Review of a minibinder against phosphopantetheine adenylyltransferase

This site on phosphopantetheine adenylyltransferase from Bdellovibrionales combines several kinds of chemistry in a small area. A β-strand offers backbone groups for hydrogen bonding, phenylalanines and aliphatic residues form nonpolar patches on and around it, and charged side chains lie nearby. A binder has to cover nonpolar surface while giving new partners to any polar groups it takes out of water.

Target sequence: MKAAVYSGSFDPITLGHVDIIRRVQPFFQPLTVLVASAEGKQYFFSLEERVNLVKKSLDGLNVEVQACPGLVVDKARELGAQVLIRGLRGVSDFENERAMAQLNKKLAPEIETFFVFSSPEQAATSSRLVKEIARGGGALEGLLPQPVIEALKKRRVL

Starting minibinder, 85 residues: MSSRRERIRERAIRALEEIIERIERGEEELKMAGYSPDRNILYVLTSRGMYSIEVPDDDEIYVEAPEESKNILEVLEFILERLRR

Structure prediction before any mutation:
Amino acid sequence: MKAAVYSGSFDPITLGHVDIIRRVQPFFQPLTVLVASAEGKQYFFSLEERVNLVKKSLDGLNVEVQACPGLVVDKARELGAQVLIRGLRGVSDFENERAMAQLNKKLAPEIETFFVFSSPEQAATSSRLVKEIARGGGALEGLLPQPVIEALKKRRVL
Amino acid sequence: MSSRRERIRERAIRALEEIIERIERGEEELKMAGYSPDRNILYVLTSRGMYSIEVPDDDEIYVEAPEESKNILEVLEFILERLRR
Repeated sequence: MKAAVYSGSFDPITLGHVDIIRRVQPFFQPLTVLVASAEGKQYFFSLEERVNLVKKSLDGLNVEVQACPGLVVDKARELGAQVLIRGLRGVSDFENERAMAQLNKKLAPEIETFFVFSSPEQAATSSRLVKEIARGGGALEGLLPQPVIEALKKRRVL
Repeated sequence: MSSRRERIRERAIRALEEIIERIERGEEELKMAGYSPDRNILYVLTSRGMYSIEVPDDDEIYVEAPEESKNILEVLEFILERLRR
């Protein structure tokens, strides 16, 4: 089976992310989840916190989890990955995702980008999370893994 | 008479129509769908296996996918509708 990476900010990881990872894992060995940090971007959770939340949220799945503070494509190449997986989470960034795939193809032509459509019933978007937190968080169990909900409570966001 | 692009489009339409119809009749369970922009291949995983469907290199097929979609089947129906245009 081909080696693959699945990258994202995971700030935080959502059940939509977990659904994608669970669905793609059987087709790739190894599957490495890369927790990315872009220069200049502000994150709610630190890189270390996000890696830890991802590891806890994926407990029991046959995946590896690593921090990726630099370019995702460089880390993918270092790991010997043949496939870079990205999720599509609705309307917002398909054009940006396609542009990034074109850039990554120029930087590492041996690595193929694969977009996976998420199940909207389990997906959480930033706007849905903000709305649900504003409502007091009662429906977060349908949007976020339990470790993430616990982390939000510790930060007194809930 | 048809260009290579139009032949790819016609085959993709037929394949998606058949897969969606079987899913709607309950003959197959839709499990996952994905897209390779490098190969222009739409992948559809069902209870019967993985289908690989070559699609035209057409950015507009996927530009508005799909804040309004409620599940993965609706995403496939949206793609089919765009291919038909």

Every structure and outcome here is a computed prediction, with no measurement behind it.

In the starting model, the binder's first strand pairs with the target strand, with backbone hydrogen bonds from binder Ala33 to target Phe117 and from binder Tyr35 to target Phe115. The following loop meets target Glu112, and the binder's other strands and its second and third helices add side-chain contacts. All substitutions are in the binder. Each mutant is made from, and compared with, the baseline, meaning the best design up to that point.

Mutant 1. Lys31Glu + Ala33Glu is predicted to be deleterious. In the baseline's first strand, Lys31 makes a backbone hydrogen bond to target Arg23, and Ala33 rests against target Phe117. The mutant cannot be placed reliably, so its contacts are unknown. A carboxylate beside the aromatic ring may be costly to desolvate, but the effects of the two substitutions cannot be separated.

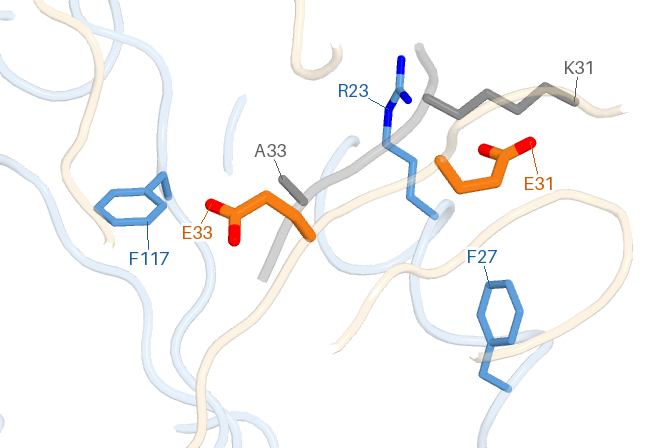
Lys31Glu + Ala33Glu beside target Arg23, Phe27 and Phe117, with old side chains in gray, new ones in orange and target residues in blue. These views use one predicted model apiece and draw its polar contacts as dashes; the description keeps to bonds found in a majority of the models.

Mutant 2. Tyr35Leu lowers predicted affinity. Besides pairing through its backbone, this first-strand tyrosine lies against target Phe115 and Phe117. With leucine, no dependable binding pose emerges. Since leucine is also hydrophobic, the result suggests that the reach or flat face of the ring matters here.

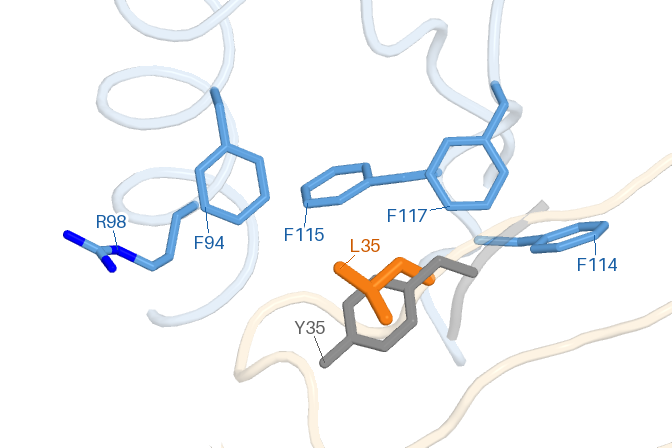
Tyr35Leu among target Phe94, Phe115 and Phe117.

Mutant 3. With Asp38Arg + Lys70His, the modelled interaction gets weaker. Binder Asp38, in the loop after the first strand, touches target Lys105 and Glu112 and hydrogen-bonds to the backbone of target Thr113, whereas binder Lys70 only grazes target Pro120. The mutant's placement is uncertain. Arginine plausibly forfeits the hydrogen bond and brings positive charge toward the target lysine.

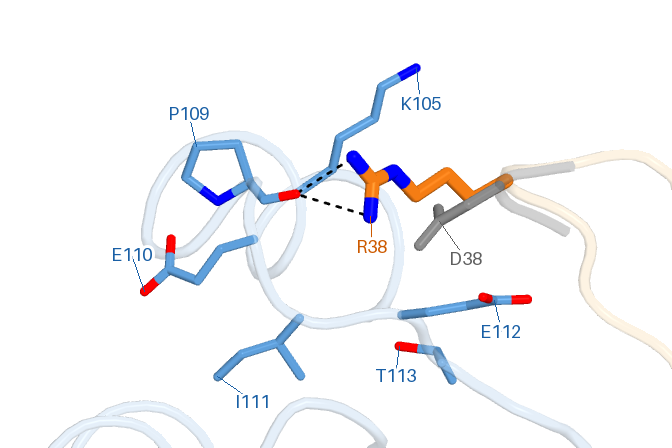
Asp38Arg with target Lys105, Glu112 and Thr113.

Mutant 4. Arg39Leu + Glu64Asp gives a large predicted loss. Arg39, in the same binder loop, forms a salt bridge with target Glu112 despite the nearby positive charge of target Lys2. Binder Glu64, in the second helix, has no consistent contact. No trustworthy complex is obtained, but leucine cannot form the salt bridge, which makes it the likelier cause.

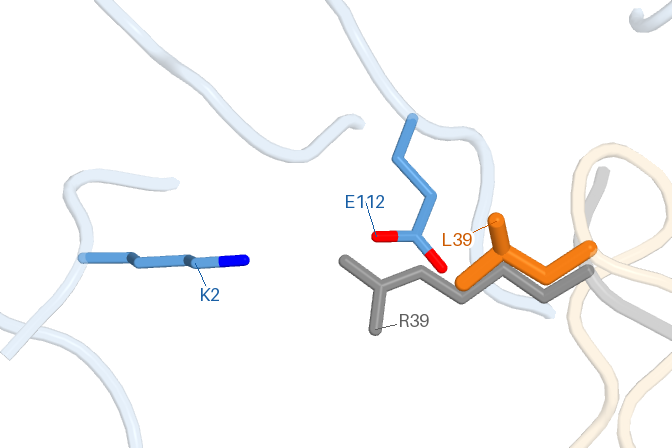
Arg39Leu near target Lys2 and Glu112.

Mutant 5. Pro37Ile is expected to be a weaker binder. The proline begins the loop and sits against target Thr113 and Phe115, while the isoleucine mutant has no well-defined pose. Both side chains are nonpolar, so proline may contribute through its compact shape or by restraining the backbone where the strand ends.

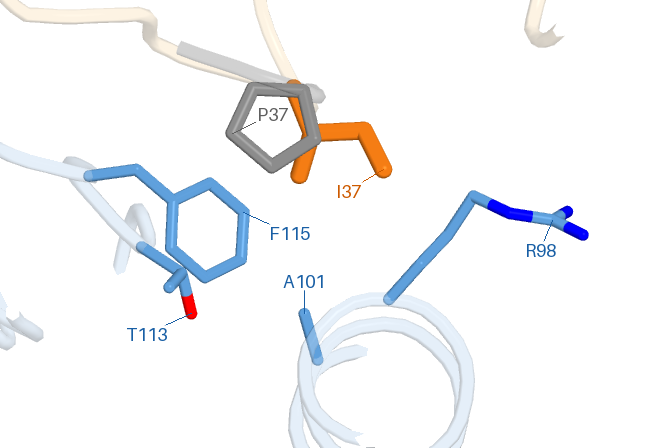
Pro37Ile beside target Ala101, Thr113 and Phe115.

Mutant 6. Met32Leu + Val75Thr is predicted to be beneficial. First-strand Leu32 meets target Arg23, Val24 and Val116 just as methionine does, and Thr75 in the third helix keeps valine's contact with target Phe117. These unchanged contacts do not explain the gain or show which substitution supplies it. Both enter the baseline.

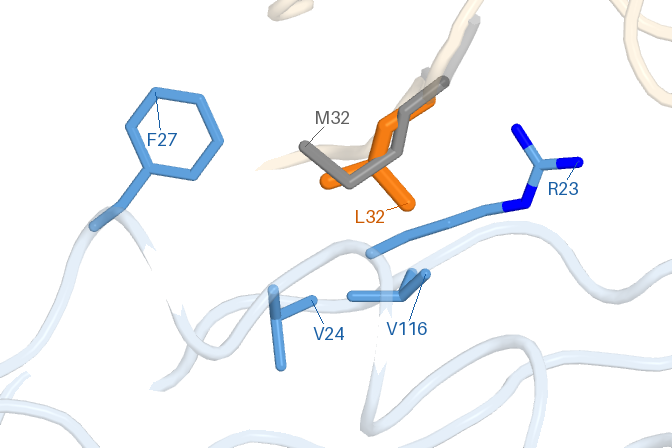
Met32Leu among target Arg23, Val24, Phe27 and Val116.

Mutant 7. Leu45Arg + Pro66Ala raises predicted affinity, and both are carried forward. In the second strand, Arg45 touches target Phe27 as leucine does. In the second helix, Pro66 has no consistent contact, but Ala66 reaches target Leu88 and Phe117. Binder Leu32 also gains target Phe27 and Phe114, and binder Tyr43 gains a hydrogen bond to target Glu112. Binder Lys31 loses its hydrogen bond, and binder Tyr35 and Pro37 lose target Phe94 and Thr113, respectively. Removing proline may let the helix settle against the target, although neither substitution is tested alone.

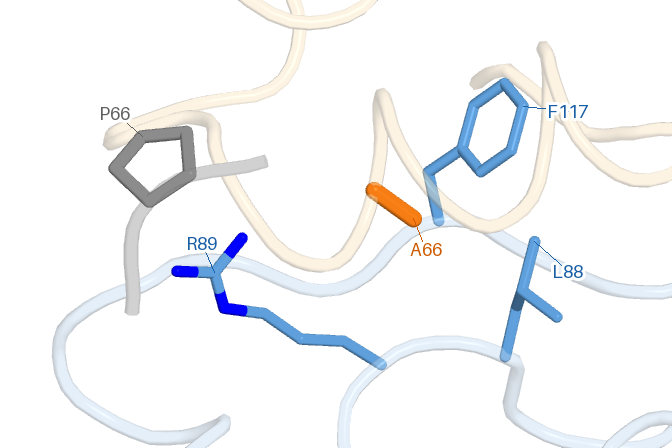
Pro66Ala with target Leu88, Arg89 and Phe117, the earlier binder superimposed on the mutant's pose.

Mutant 8. Val63Arg + Thr75Val produces a predicted loss. Position 63 in the second helix still meets target Phe94, and the restored Val75 still meets target Phe117. However, binder Ala33, Leu42 and Ile79 all lose contact with that second ring. Fitting a long, charged arginine at a nonpolar patch may shift the binder, though the return to valine could also contribute.

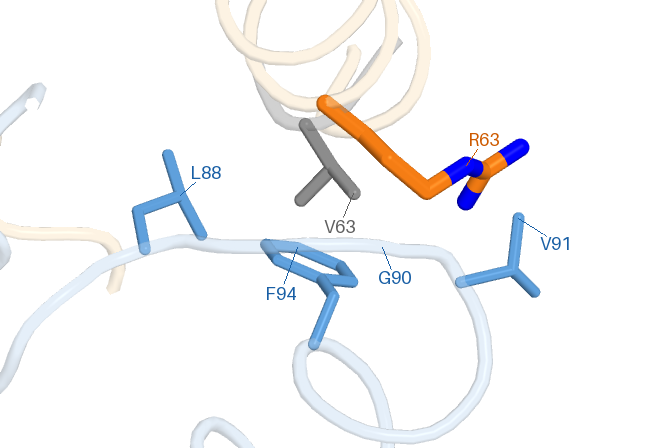
Val63Arg near target Leu88, Val91 and Phe94.

Mutant 9. Ser36Lys + Pro37Trp is predicted to be strongly deleterious. Ser36, at the end of the first strand, hydrogen-bonds to target Glu112 and the backbone of target Thr113. Lysine trades these bonds for a salt bridge to the glutamate and approaches the like charge of target Lys2. Trp37 keeps target Phe115 and adds target Gln102. Elsewhere, binder Asp38 gains a salt bridge to target Lys105, but binder Tyr43 loses target Glu112 and binder Leu32 loses target Phe114. New charge pairs and extra bulk apparently cannot replace the original hydrogen bonds and loop geometry.

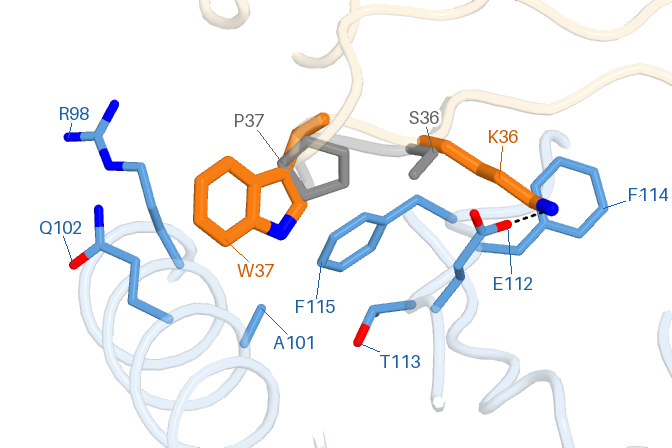
Ser36Lys + Pro37Trp with target Gln102, Glu112, Thr113 and Phe115.

Mutant 10. Tyr35Glu + Arg39Pro makes the modelled interaction much weaker. The pair removes both the ring that lies against target Phe117 and the charge that pairs with target Glu112, and no reliable pose remains. Either loss could matter, consistent with mutants 2 and 4.

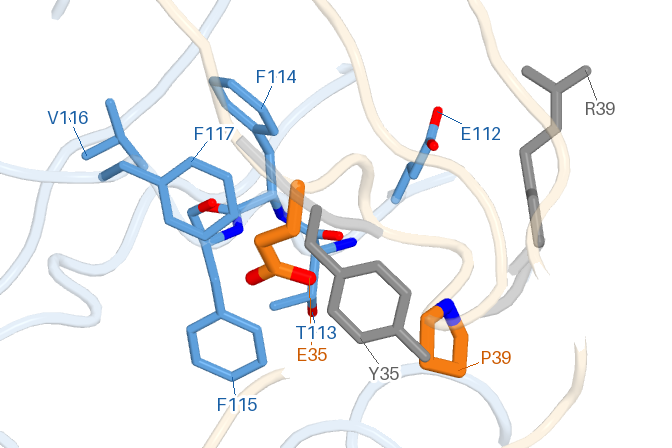
Tyr35Glu + Arg39Pro, overlaid on the baseline pose, along the target segment from Glu112 to Phe117.

Mutant 11. Val63Ala is predicted to be neutral, so the baseline keeps valine. Alanine retains target Phe94 and adds target Val91. Binder Tyr62 and Glu64 gain contact with target Phe117 and Val91, respectively, while binder Tyr43 loses its packing against target Glu112. Valine's branching seems dispensable, but the added contacts bring no clear benefit.

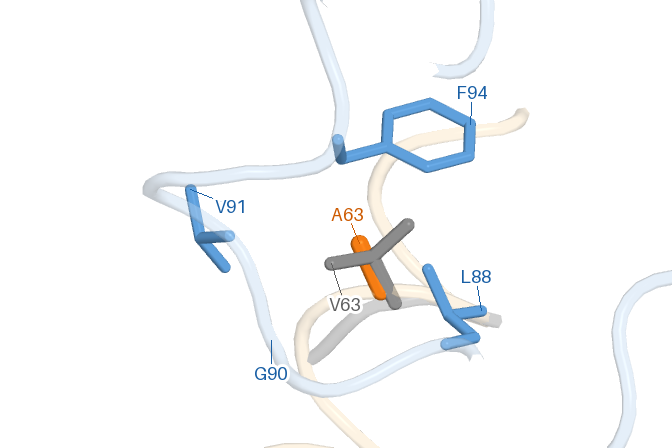
Val63Ala beside target Leu88, Val91 and Phe94.

Mutant 12. For Lys31Asp + Thr75Trp, predicted affinity is lower. Lys31 only brushes target Arg23 and Phe27, whereas aspartate makes a salt bridge and a backbone hydrogen bond to the arginine. Trp75 keeps target Phe117 and extends to target Leu88. Meanwhile, binder Leu32 loses target Arg23 and Phe114, and binder Ala33 no longer nestles against target Phe117. The local gains may come at the expense of the first strand's fit.

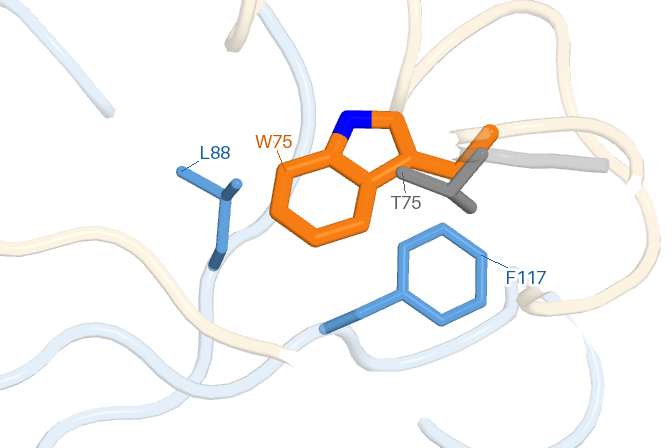
Thr75Trp with target Leu88 and Phe117.

Mutant 13. Leu32Lys is expected to be a much weaker binder. Leucine is surrounded by target Arg23, Val24, Phe27, Phe114 and Val116, and the lysine mutant cannot be positioned with confidence. The probable cause is the cost of putting a positive charge into a largely hydrophobic pocket bordered by arginine.

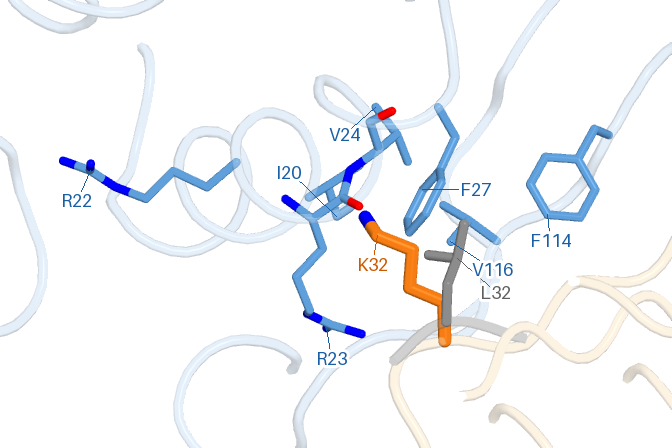
Leu32Lys, overlaid on the baseline pose, among target Arg23, Val24, Phe27, Phe114 and Val116.

Mutant 14. Ala66Leu + Glu67Ala leaves predicted affinity about the same and is not carried forward. Leu66 touches target Leu88 and Phe117, as alanine does. Its neighbour in the second helix loses a backbone hydrogen bond with target Arg89 and finds no lasting replacement. Either this stretch tolerates both substitutions or their effects cancel.

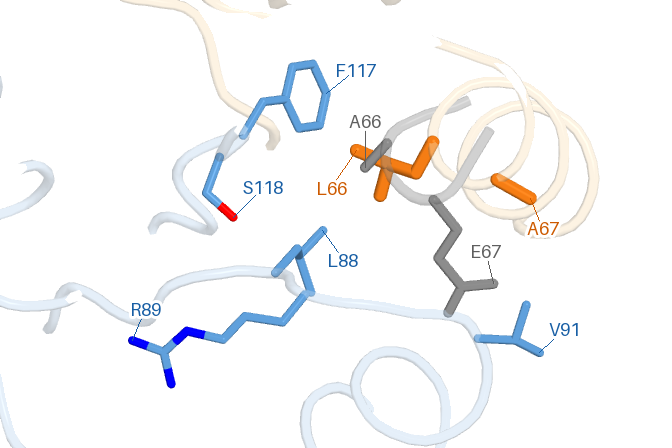
Ala66Leu + Glu67Ala near target Leu88, Arg89, Val91 and Phe117.

Mutant 15. Pro37Ala + Arg39Glu brings a large predicted loss. In the baseline, Pro37 rests on target Phe115 and Arg39 pairs with target Glu112. The mutant's binding geometry is unresolved, but glutamate would turn that attraction into repulsion, and alanine may loosen the loop.

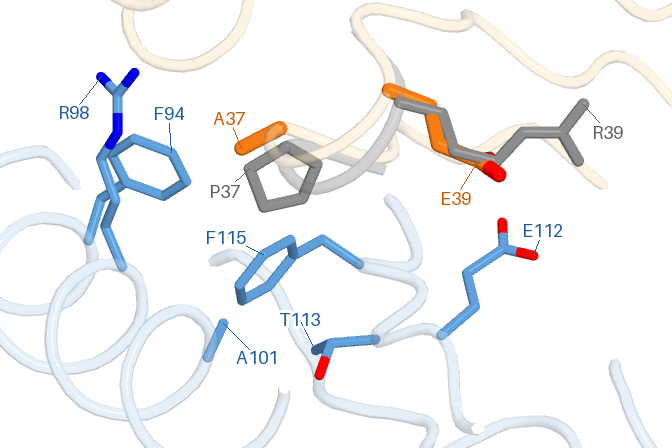
Pro37Ala + Arg39Glu with target Glu112, Thr113 and Phe115.

Mutant 16. With Arg45Phe + Val63Ala, the modelled interaction gets stronger, and both join the baseline. Phe45 keeps arginine's contact with target Phe27 and adds target Phe114. Ala63 again adds target Val91 to its contact with target Phe94, and binder Tyr62 reaches target Phe117. Because Val63Ala alone is neutral on the same baseline, the gain probably comes from Phe45, alone or in concert with Ala63. An aromatic ring is a natural partner for these target phenylalanines.

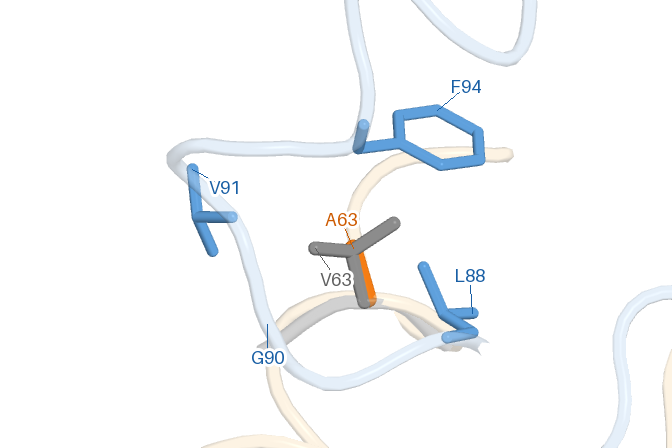
Val63Ala with target Leu88, Gly90, Val91 and Phe94.

Mutant 17. Gly34Ala yields a predicted gain and is kept. In the middle of the first strand, glycine makes only glancing contact with the target segment from Phe114 to Phe117. Alanine fits against target Phe114 and Val116, although binder Leu32 and Phe45 lose target Phe114, and binder Tyr62 loses target Phe117. The methyl group probably fills a small gap and may also make the strand less flexible.

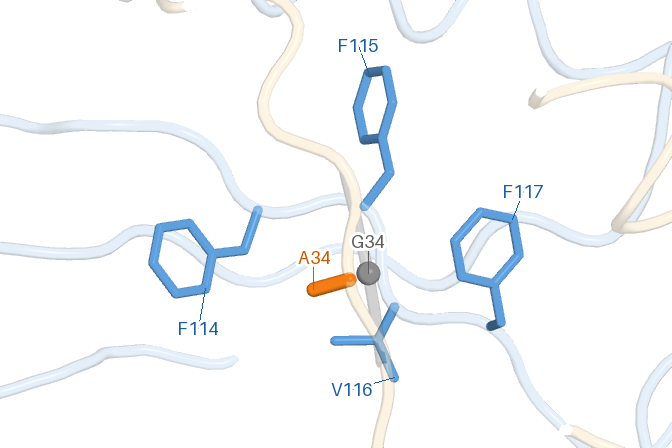
Gly34Ala beside target Phe114, Phe115, Val116 and Phe117.

Mutant 18. For Asp38Tyr + Glu64Ile, predicted affinity is much lower. Tyr38 still touches target Lys105 but lacks aspartate's hydrogen bond to the backbone of target Thr113. Ile64 loses glutamate's faint contact with target Val91. Contacts along the second helix also shift: binder Tyr62 and Ala65 gain aromatic partners, while binder Ala63 loses target Val91 and Phe94, and binder Ala66 loses target Phe117. A role for the missing hydrogen bond would agree with mutant 3, but the helix may also contribute.

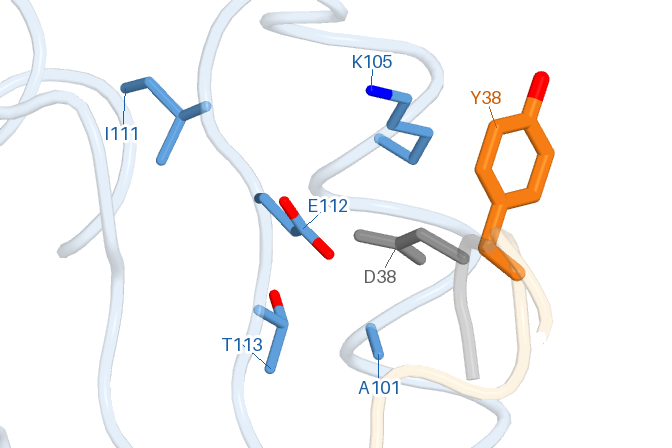
Asp38Tyr near target Lys105, Glu112 and Thr113.

The best design overall is mutant 17, which is expected to be a much stronger binder than the starting design and has a confidently modelled interface. Relative to the start, it carries Met32Leu + Gly34Ala + Leu45Phe + Val63Ala + Pro66Ala + Val75Thr.

Final sequence: MSSRRERIRERAIRALEEIIERIERGEEELKLAAYSPDRNILYVFTSRGMYSIEVPDDDEIYAEAAEESKNILETLEFILERLRR

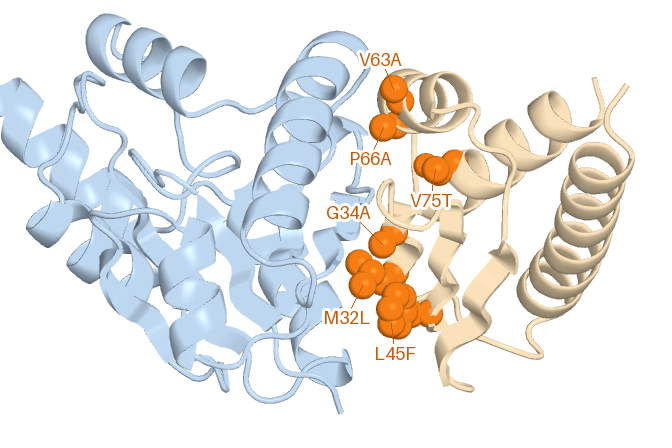
The whole final complex, with the target in pale blue, the binder in pale orange and side chains that differ from the start as orange spheres.

The predictions favor a binder strand that pairs with target Phe115 and Phe117 and presents closely fitting, uncharged side chains. On that strand, Leu32 occupies the patch around target Val24, Phe27 and Val116, Ala34 meets target Phe114 and Val116, and Ala33 and Tyr35 lie against target Phe117. Single substitutions support leucine over lysine at 32, alanine over glycine at 34 and tyrosine over leucine at 35. Around the strand, the favored binder has Phe45 against target Phe27 and small helical residues, Ala63, Ala66 and Thr75, over target Leu88, Val91, Phe94 and Phe117. These helical choices are less firmly established, since valine at 63 and leucine at 66 appear tolerable.

At the polar end, the predictions favor keeping binder Ser36, Pro37, Asp38 and Arg39. The proline rests on target Phe115, the aspartate bonds to the backbone of target Thr113, and the serine and arginine join binder Tyr43 in engaging target Glu112. Of these, only the proline is tested alone, but every mutant that alters this segment is a predicted loss. The models argue against changing it, against placing charge on the hydrophobic patches, and against bulky additions that gain local contacts while displacing those of the paired strand.